Editing a nanobody against a bacterial epimerase

The target was dTDP-4-dehydrorhamnose 3,5-epimerase from Leptospira kmetyi, possibly a single domain of it: MVPGAVKAWKRHRRQTQNLTVPIGRVRFAIWDDREDSPTRGTVYMVELGRPDHYRRLRIPAGLWYGFCCLSPQPALIANCADLPHDPHDAELRPQDDARIPYSW

The starting binder was a nanobody of 119 residues: QVQLQESGGGLVQAGGSLRLSCAASGSVSSINRQGWYRQAPGKLRELVAAITSSGKAYYADSVKGRFTISRDNAKNTVYLQMNSLKAEDTAVYYCNAFVRRGQYIKQYWGQGTQVTVSS

Here is the predicted structure of the unmutated complex.
């Protein structure tokens, strides 16, 4: 992922994402539009990267998410999902979708 | 905190026009996105129009070409110009704002203003 690049928006029906950023620095944005959620209507923002923010980010199924590279060098994002890849599990929206209350 | 105050609702004949206003007060510099939602009796609340801090607008298909959202940054006020009104547009219209609070963006709602379109 090159500096300044954005990859958004994706939502998985069943799969949980487990993400780390071993190289570089990445901001994640997570939009909760789930009907039964106590945090519905919230965007959560978190930065991952070394040395101060090296941790695993877990994104449950049903959440919209995206990310951008903040570091001046390319970032590496590692993902260990809890279910095998299924191309029918993912839903996409454009990064500038105005229905999602976040601007990159 | 952000407070939102709607105005401009009322009774109008089909084909007519109304302009809704939503004035924001409080911590307005943290507002990320604003919009208008509506709810008719027995229906779910639906997004009608939204505008980003950069001025990019979104419209529901049912109102495209008839409604225009705009923002006056000096007054912290968002407008919804509603033209060619139909009976189907009858609803309570709610102003909404998404406000950044640290690592979160939270939404705030106005109290709503009634729009009634008579045939």
């Amino acid at each position: 992922m090159v500096p300044g690049a954005v990859k958004a928006w994706k939502r998985h029906r069943r799969q949980t994402q487990n993400l780390t950023v071993p190289i570089g620095r990445v901001r994640f944005a997570i939009w909760d539009d789930r009907e039964d959620s106590p945090t519905r209507g919230t965007v959560y923002m978190v930065e991952l990267g070394r040395p101060d923010h090296y941790r695993r980010l877990r994104i449950p199924a049903g959440l919209w998410y995206g990310f951008c590279c903040l570091s001046p060098q390319p970032a590496l994002i590692a993902n260990c999902a809890d279910l095998p890849h299924d191309p029918h599990d993912a839903e996409l929206r454009p990064q500038d979708d105005a229905r999602i209350p976040y601007s990159w | 905190q952000v407070q939102l105050q709607e105005s401009g609702g009322g009774l109008v004949q089909a084909g007519g026009s109304l302009r809704l206003s939503c004035a924001a007060s409080g911590s307005v510099s943290s507002i990320n996105r604003q919009g208008w939602y509506r709810q008719a009796p027995g229906k779910l609340r639906e997004l009608v129009a939204a505008i980003t801090s950069s001025g990019k607008a979104y419209y529901a298909d049912s109102v495209k070409g008839r409604f225009t959202i705009s923002r006056d940054n000096a007054k912290n006020t968002v407008y919804l110009q509603m033209n060619s009104l139909k009976a189907e547009d009858t609803a309570v219209y709610y102003c909404n704002a998404f406000v950044r609070r640290g690592q979160y963006i939270k939404q705030y709602w106005g109290q709503g203003t009634q729009v009634t379109v008579s045939s």

The site combined a target strand, around Thr42 to Met45, with a loop around Ala98 to Tyr102. The binder's third variable loop, CDR3, paired backbone to backbone with the strand, while its Arg33, Leu47 and Tyr58 met the target loop. Numbering is sequential along each chain and follows no antibody scheme.

Every structure and binding verdict here came from computation, not experiment. In each trial, a script edited the best design so far, called the incumbent, and the variant was compared with it.

Trial 1 changed tyrosine 104 to glycine in CDR3, removing a ring that lay against the target's Thr42 and Tyr44. In the predictions, the edit appeared to compromise binding. The variant could not be placed confidently, but glycine probably gave up packing and loosened the loop.

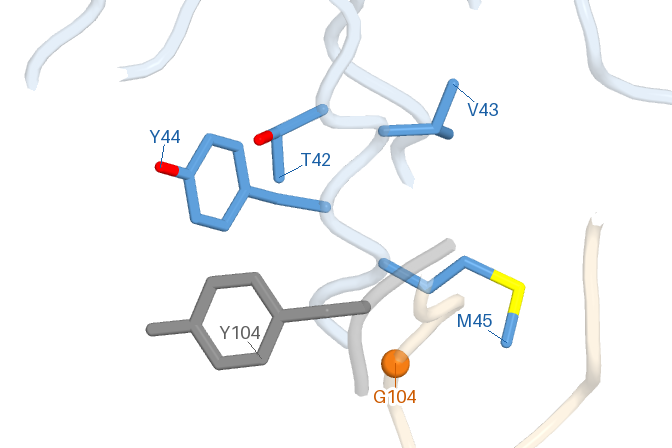
Tyrosine 104 (gray) to glycine (orange), with target residues Thr42 to Met45 in blue. Throughout, dashed lines are the polar contacts of just the one model drawn; the text goes by what most predictions agree on, which may be fewer bonds.

Trial 2 changed tyrosine 58 to arginine in CDR2, where the ring rested on the target's Ala98. The computed outcome was a less stable complex. No reliable pose emerged, though a flexible, charged chain may be a poor cover for alanine's methyl group.

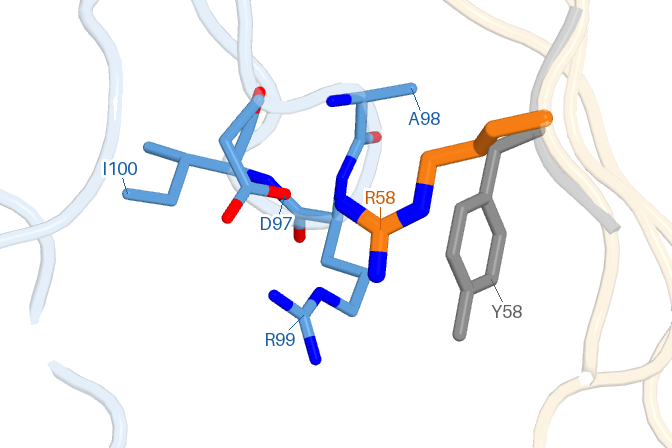
Tyrosine 58 to arginine, overlaid on the earlier pose, with target Asp97 to Ile100.

Trial 3 combined asparagine 32 to glutamine and arginine 33 to asparagine in CDR1 with threonine 52 to phenylalanine in CDR2. Asn32 and Thr52 grazed the target's Pro101 and Ser103, respectively. Arg33 hydrogen-bonded to the target backbone at Ala98 and Ile100 and leaned on Ala98 and Pro101. This variant's predicted hold was weaker, and its placement uncertain. Losing the arginine's bonds was a plausible cause, but the edits were not tested separately.

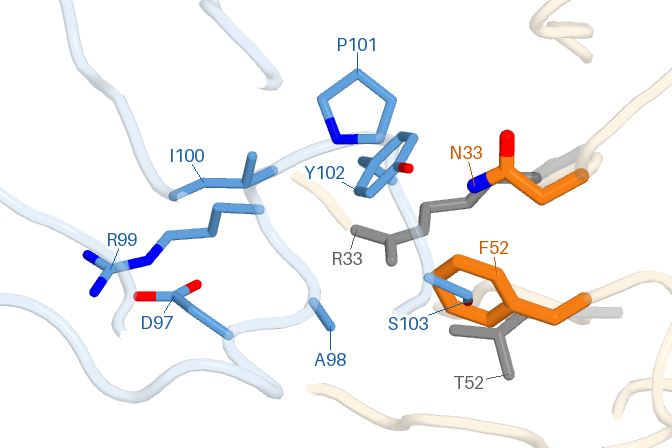
Arginine 33 to asparagine and threonine 52 to phenylalanine, with target Asp97 to Ser103.

Trial 4 changed tyrosine 104 to histidine, offering the target's Thr42 and Tyr44 a different ring. Modelled binding appeared to suffer. There was no dependable structure to inspect, but histidine may have been too polar for this patch.

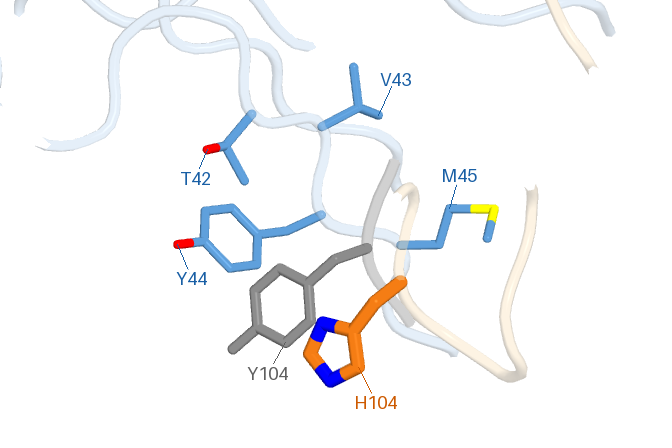
Tyrosine 104 to histidine, with target Thr42 to Met45.

Trial 5 changed tyrosine 58 to isoleucine at the contact with the target's Ala98. The edit was predicted to destabilize the complex, and left the pose unresolved. Isoleucine is hydrophobic but short and branched, so hydrophobicity alone seemed insufficient here.

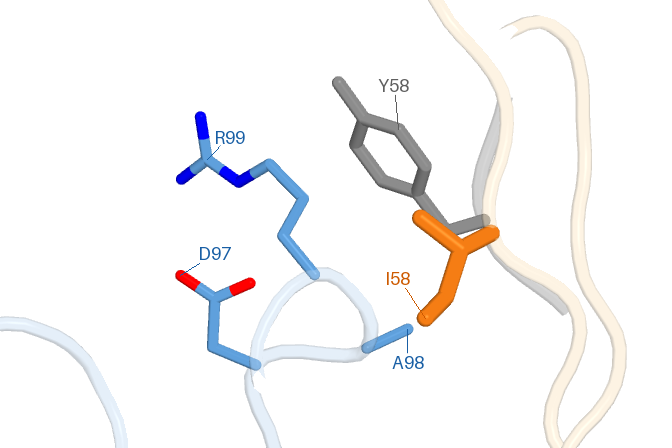
Tyrosine 58 to isoleucine, overlaid on the earlier pose, with target Asp97 to Arg99.

Trial 6 joined arginine 33 to lysine, facing the target loop, with glutamine 103 to valine and isoleucine 105 to asparagine in CDR3. Gln103 touched the target's Tyr44 and shared a backbone hydrogen bond with Met45. Ile105 bonded likewise to the target's Val43 and nestled against Val43, Met45 and Tyr102. The computed hold was weaker, with no trustworthy pose. Lysine cannot reproduce arginine's spread of hydrogen bonds, and asparagine suits a nonpolar patch poorly, but no single edit could be blamed.

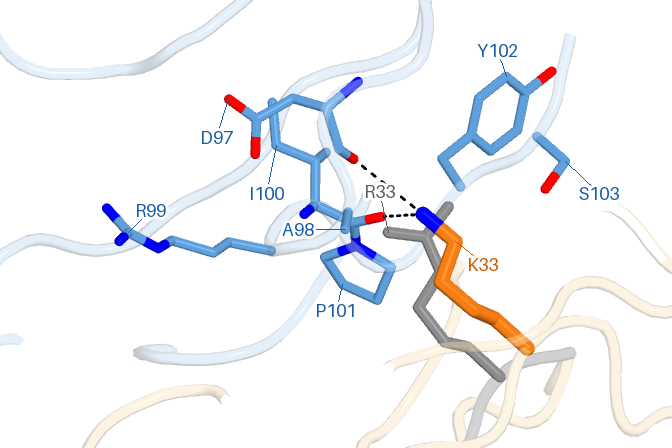
Arginine 33 to lysine, with target Asp97 to Ser103.

Trial 7 changed lysine 56 to glutamate, reversing the charge of a CDR2 residue that had no consistent target contact. By the calculations, this appeared to impair binding. The geometry was uncertain, so repulsion from the target's nearby Asp96 was only a possible explanation.

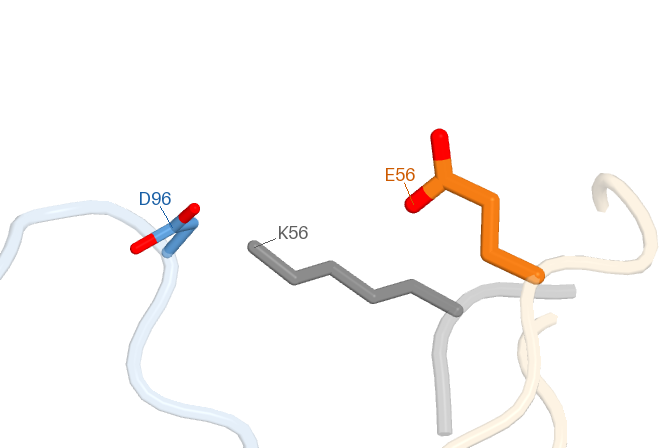
Lysine 56 to glutamate, with target Asp96.

Trial 8 changed glutamine 107 to leucine in CDR3, where the binder brushed the target's Arg40 and Gly41. The predicted result was a destabilized complex with no settled pose. The glutamine's light contacts did not explain the loss.

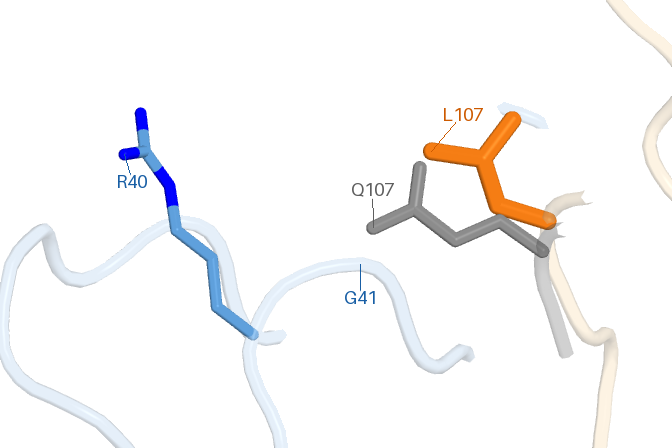
Glutamine 107 to leucine, with target Arg40 and Gly41.

Trial 9 changed tyrosine 104 to arginine, again opposite the target's Thr42 and Tyr44. The variant's modelled grip was weaker, and its position unclear. Together with glycine and histidine, this suggested that the position needed a nonpolar surface more than sheer length.

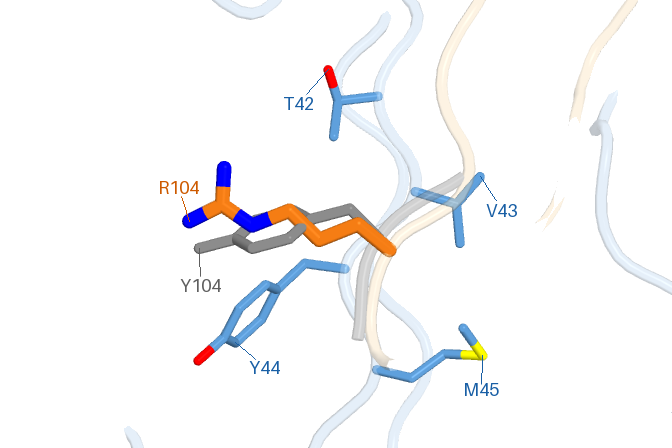
Tyrosine 104 to arginine, with target Thr42 to Met45.

Trial 10 combined tyrosine 58 to arginine, phenylalanine 98 to leucine and isoleucine 105 to arginine. Tyr58 covered the target's Ala98, Phe98 in CDR3 sat against its Trp31 and Pro101, and Ile105 met its Val43, Met45 and Tyr102. Predicted binding declined, and no convincing pose formed. Arg58 had already been unfavorable alone, so the effects of the other edits remained unknown.

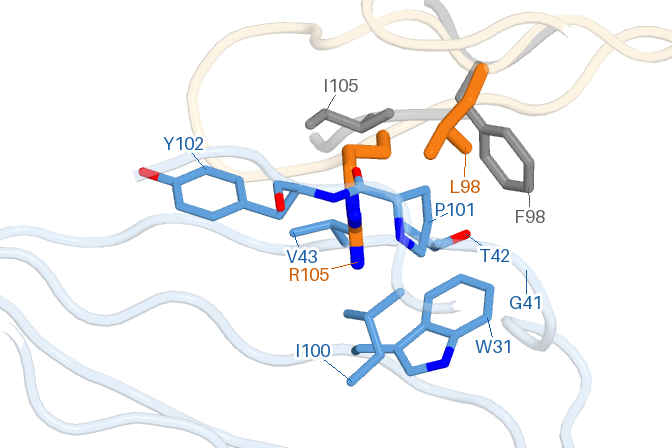
Isoleucine 105 to arginine and phenylalanine 98 to leucine, overlaid on the earlier pose, with target Trp31, Val43, Pro101 and Tyr102.

Trial 11 changed tyrosine 58 to phenylalanine, removing the hydroxyl from the ring on the target's Ala98. This left the computed stability about the same, and the incumbent stayed. Phe58 still rested on Ala98, suggesting that the flat ring mattered and the hydroxyl was dispensable.

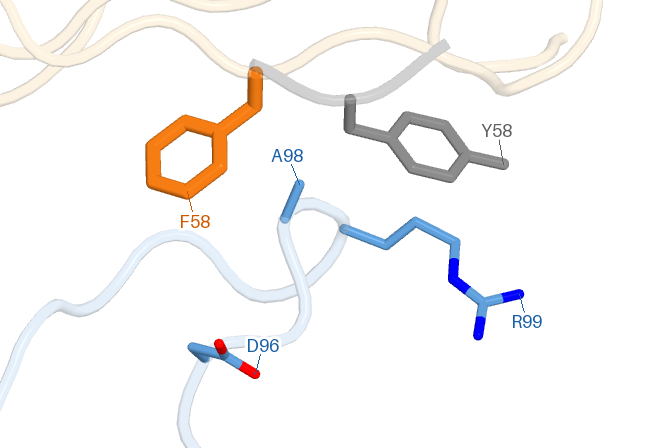
Tyrosine 58 to phenylalanine, with target Asp96, Ala98 and Arg99.

Trial 12 changed phenylalanine 98 to methionine, where the binder met the target's Trp31 and Pro101. The predicted hold was weaker. New contacts could not be assigned, but a flexible chain probably matched those two rings less well than an aromatic face did.

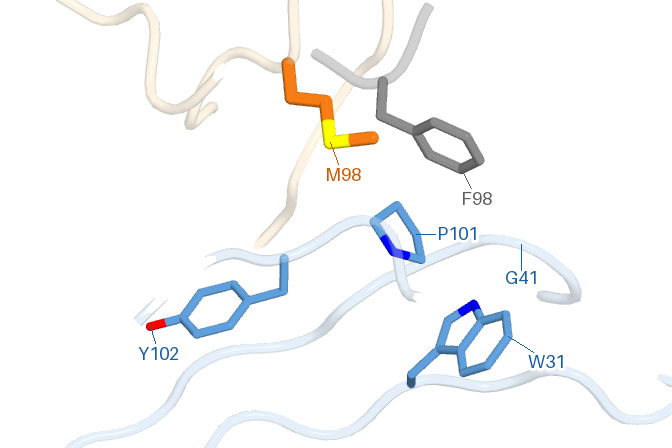
Phenylalanine 98 to methionine, with target Trp31, Gly41, Pro101 and Tyr102.

Trial 13 changed tyrosine 58 to aspartate, across from the target's Ala98. In the model, the edit appeared to compromise binding and gave no firm pose. Like arginine and isoleucine, aspartate lacks the ring that this position seemed to require.

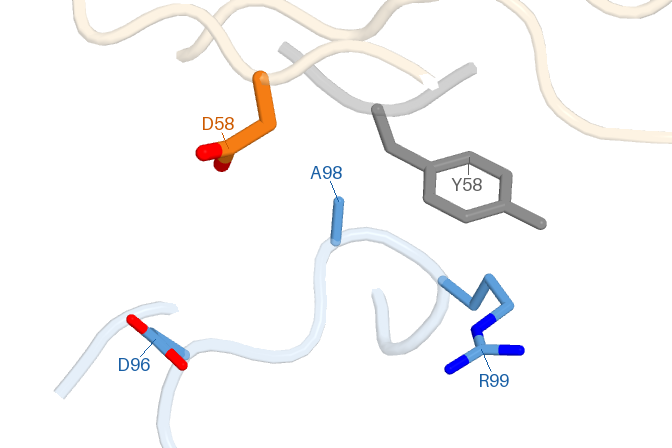
Tyrosine 58 to aspartate, with target Asp96, Ala98 and Arg99.

Trial 14 changed arginine 33 to glutamate, replacing the side chain bonded to the target backbone at Ala98 and Ile100. The computed complex was less stable and its arrangement doubtful. The likely reason was that arginine donates hydrogen bonds to backbone carbonyls, which a charged glutamate cannot do.

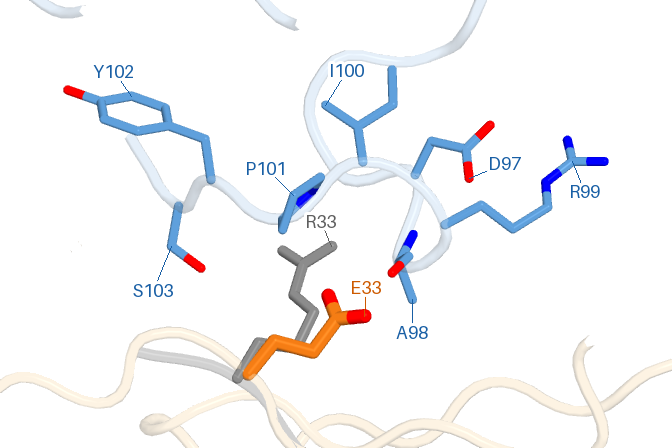
Arginine 33 to glutamate, overlaid on the earlier pose, with target Asp97 to Ser103.

Trial 15 changed asparagine 32 to threonine, where CDR1 skimmed the target's Pro101. This variant's predicted hold was far stronger, and it became the incumbent. Thr32 made no persistent target contact, so its contacts did not explain the gain. Its branched side chain may have steadied the loop carrying Arg33.

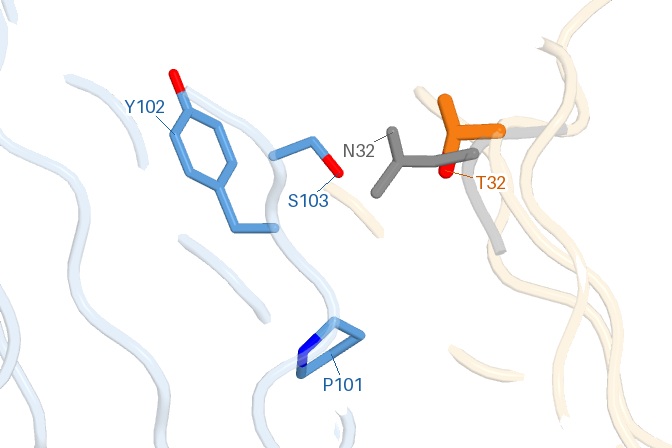
Asparagine 32 to threonine, with target Pro101 to Ser103.

Trial 16 combined alanine 57 to isoleucine, glutamine 103 to asparagine and tyrosine 104 to leucine. Ala57, in CDR2, had no regular target partner. In the incumbent, Gln103 touched the target's Tyr44 and bonded to the Met45 backbone through both backbone and side chain, while Tyr104 lay on Thr42 and Tyr44. In the predictions, the edits appeared to boost binding, and all three were carried forward.

Ile57 still had no partner, Asn103 kept only the backbone bond to Met45, and Leu104 touched only Tyr44. These sparser contacts did not account for the improvement, and no edit could take individual credit. Leucine did fit the idea that position 104 favored a nonpolar surface.

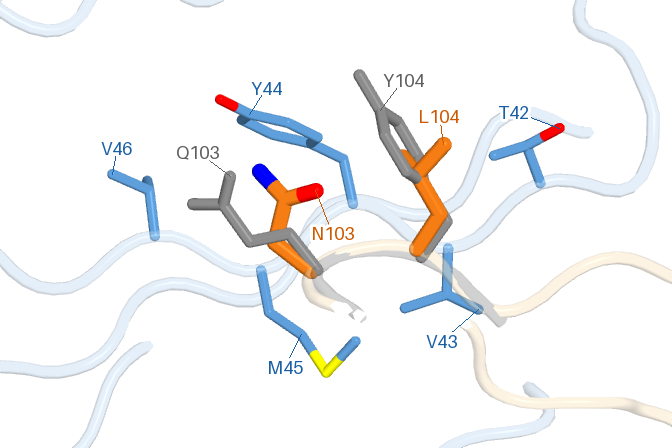
Glutamine 103 to asparagine and tyrosine 104 to leucine, with target Thr42 to Val46.

Trial 17 changed serine 54 to arginine at a CDR2 position without lasting target contact. Predicted stability was essentially unchanged, and the edit was not kept. Arg54 just reached the target's Ser103, probably too lightly to matter.

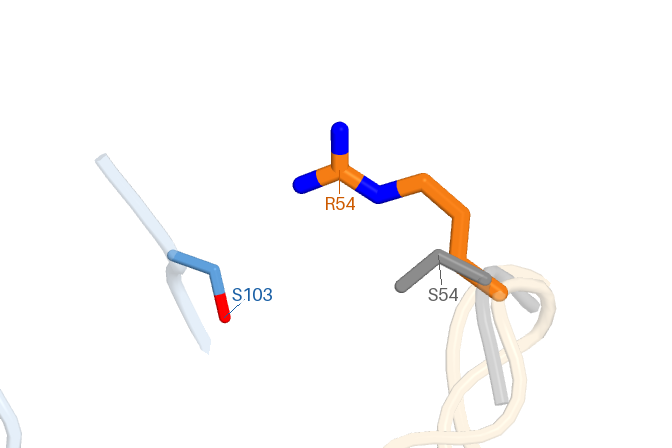
Serine 54 to arginine, with target Ser103.

Trial 18 changed lysine 56 to serine, where the lysine still made no consistent contact. The modelled hold was stronger, and this variant became the incumbent. Ser56 sat against the target's Asp96 and hydrogen-bonded to its backbone. A short, neutral donor plausibly fitted where neither lysine nor glutamate had.

The wider interface shifted too, which may have contributed. The binder's Thr32 and Arg33 gained hydrogen bonds to the target backbone at Pro101 and Arg99, respectively. Its Thr52 came against the target's Ala98 as its Leu47 left that residue, and its Gln107 lost both packing and a backbone bond with the target's Gly41.

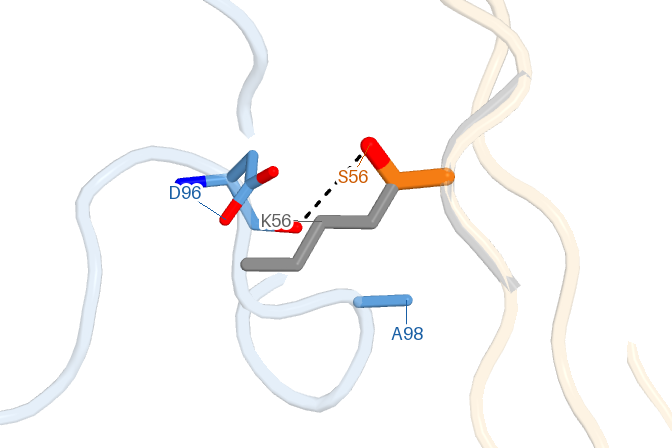
Lysine 56 to serine, with the old binder overlaid on the new pose beside target Asp96 and Ala98.

Trial 19 changed leucine 104 to valine at the contact with the target's Tyr44. The edit appeared neutral for computed binding, so leucine stayed. Val104 also rested on Tyr44, suggesting that a modest hydrophobic side chain sufficed in this design.

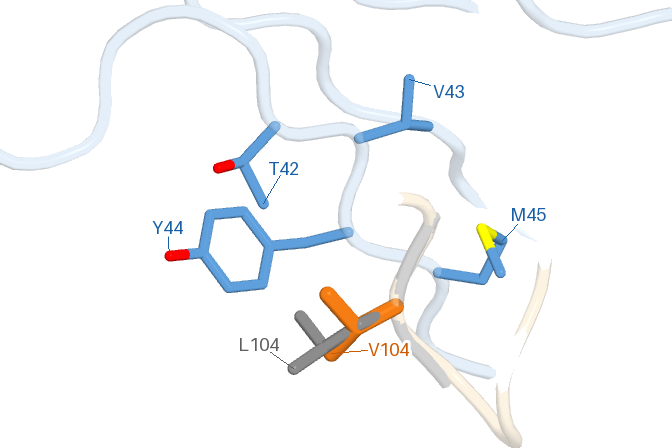
Leucine 104 to valine, with target Thr42 to Met45.

The best design overall carried Thr32, Ser56, Ile57, Asn103 and Leu104. It was predicted to bind far better than the start, with a confidently modelled interface. Its sequence was: QVQLQESGGGLVQAGGSLRLSCAASGSVSSITRQGWYRQAPGKLRELVAAITSSGSIYYADSVKGRFTISRDNAKNTVYLQMNSLKAEDTAVYYCNAFVRRGNLIKQYWGQGTQVTVSS

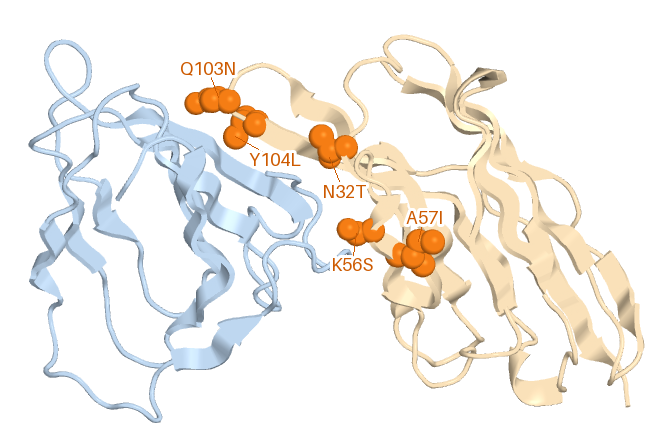
The final complex, with the target pale blue, the binder pale orange and the side chains that differ from the start as orange spheres.

Along the target strand, the predictions favored backbone pairing from binder positions 103 and 105 to Met45 and Val43, supported by nonpolar packing. That meant an aromatic ring at binder position 98 against the target's Trp31 and Pro101, and a hydrophobic side chain such as leucine or valine at 104 against Tyr44. The binder's Ile105 also looked worth keeping, although it was only replaced alongside other edits.

Along the target loop, they favored an aromatic ring at binder position 58 and hydrogen-bond donors facing the target backbone: arginine at 33, threonine at 32 and serine at 56. They disfavored glutamate at 33 or 56, loss of the ring at 58 or 98, leucine at 107, and glycine, histidine or arginine at 104. Overall, the predictions favored preserving the central contacts and placing small polar residues at the rim, where both gains from single edits arose.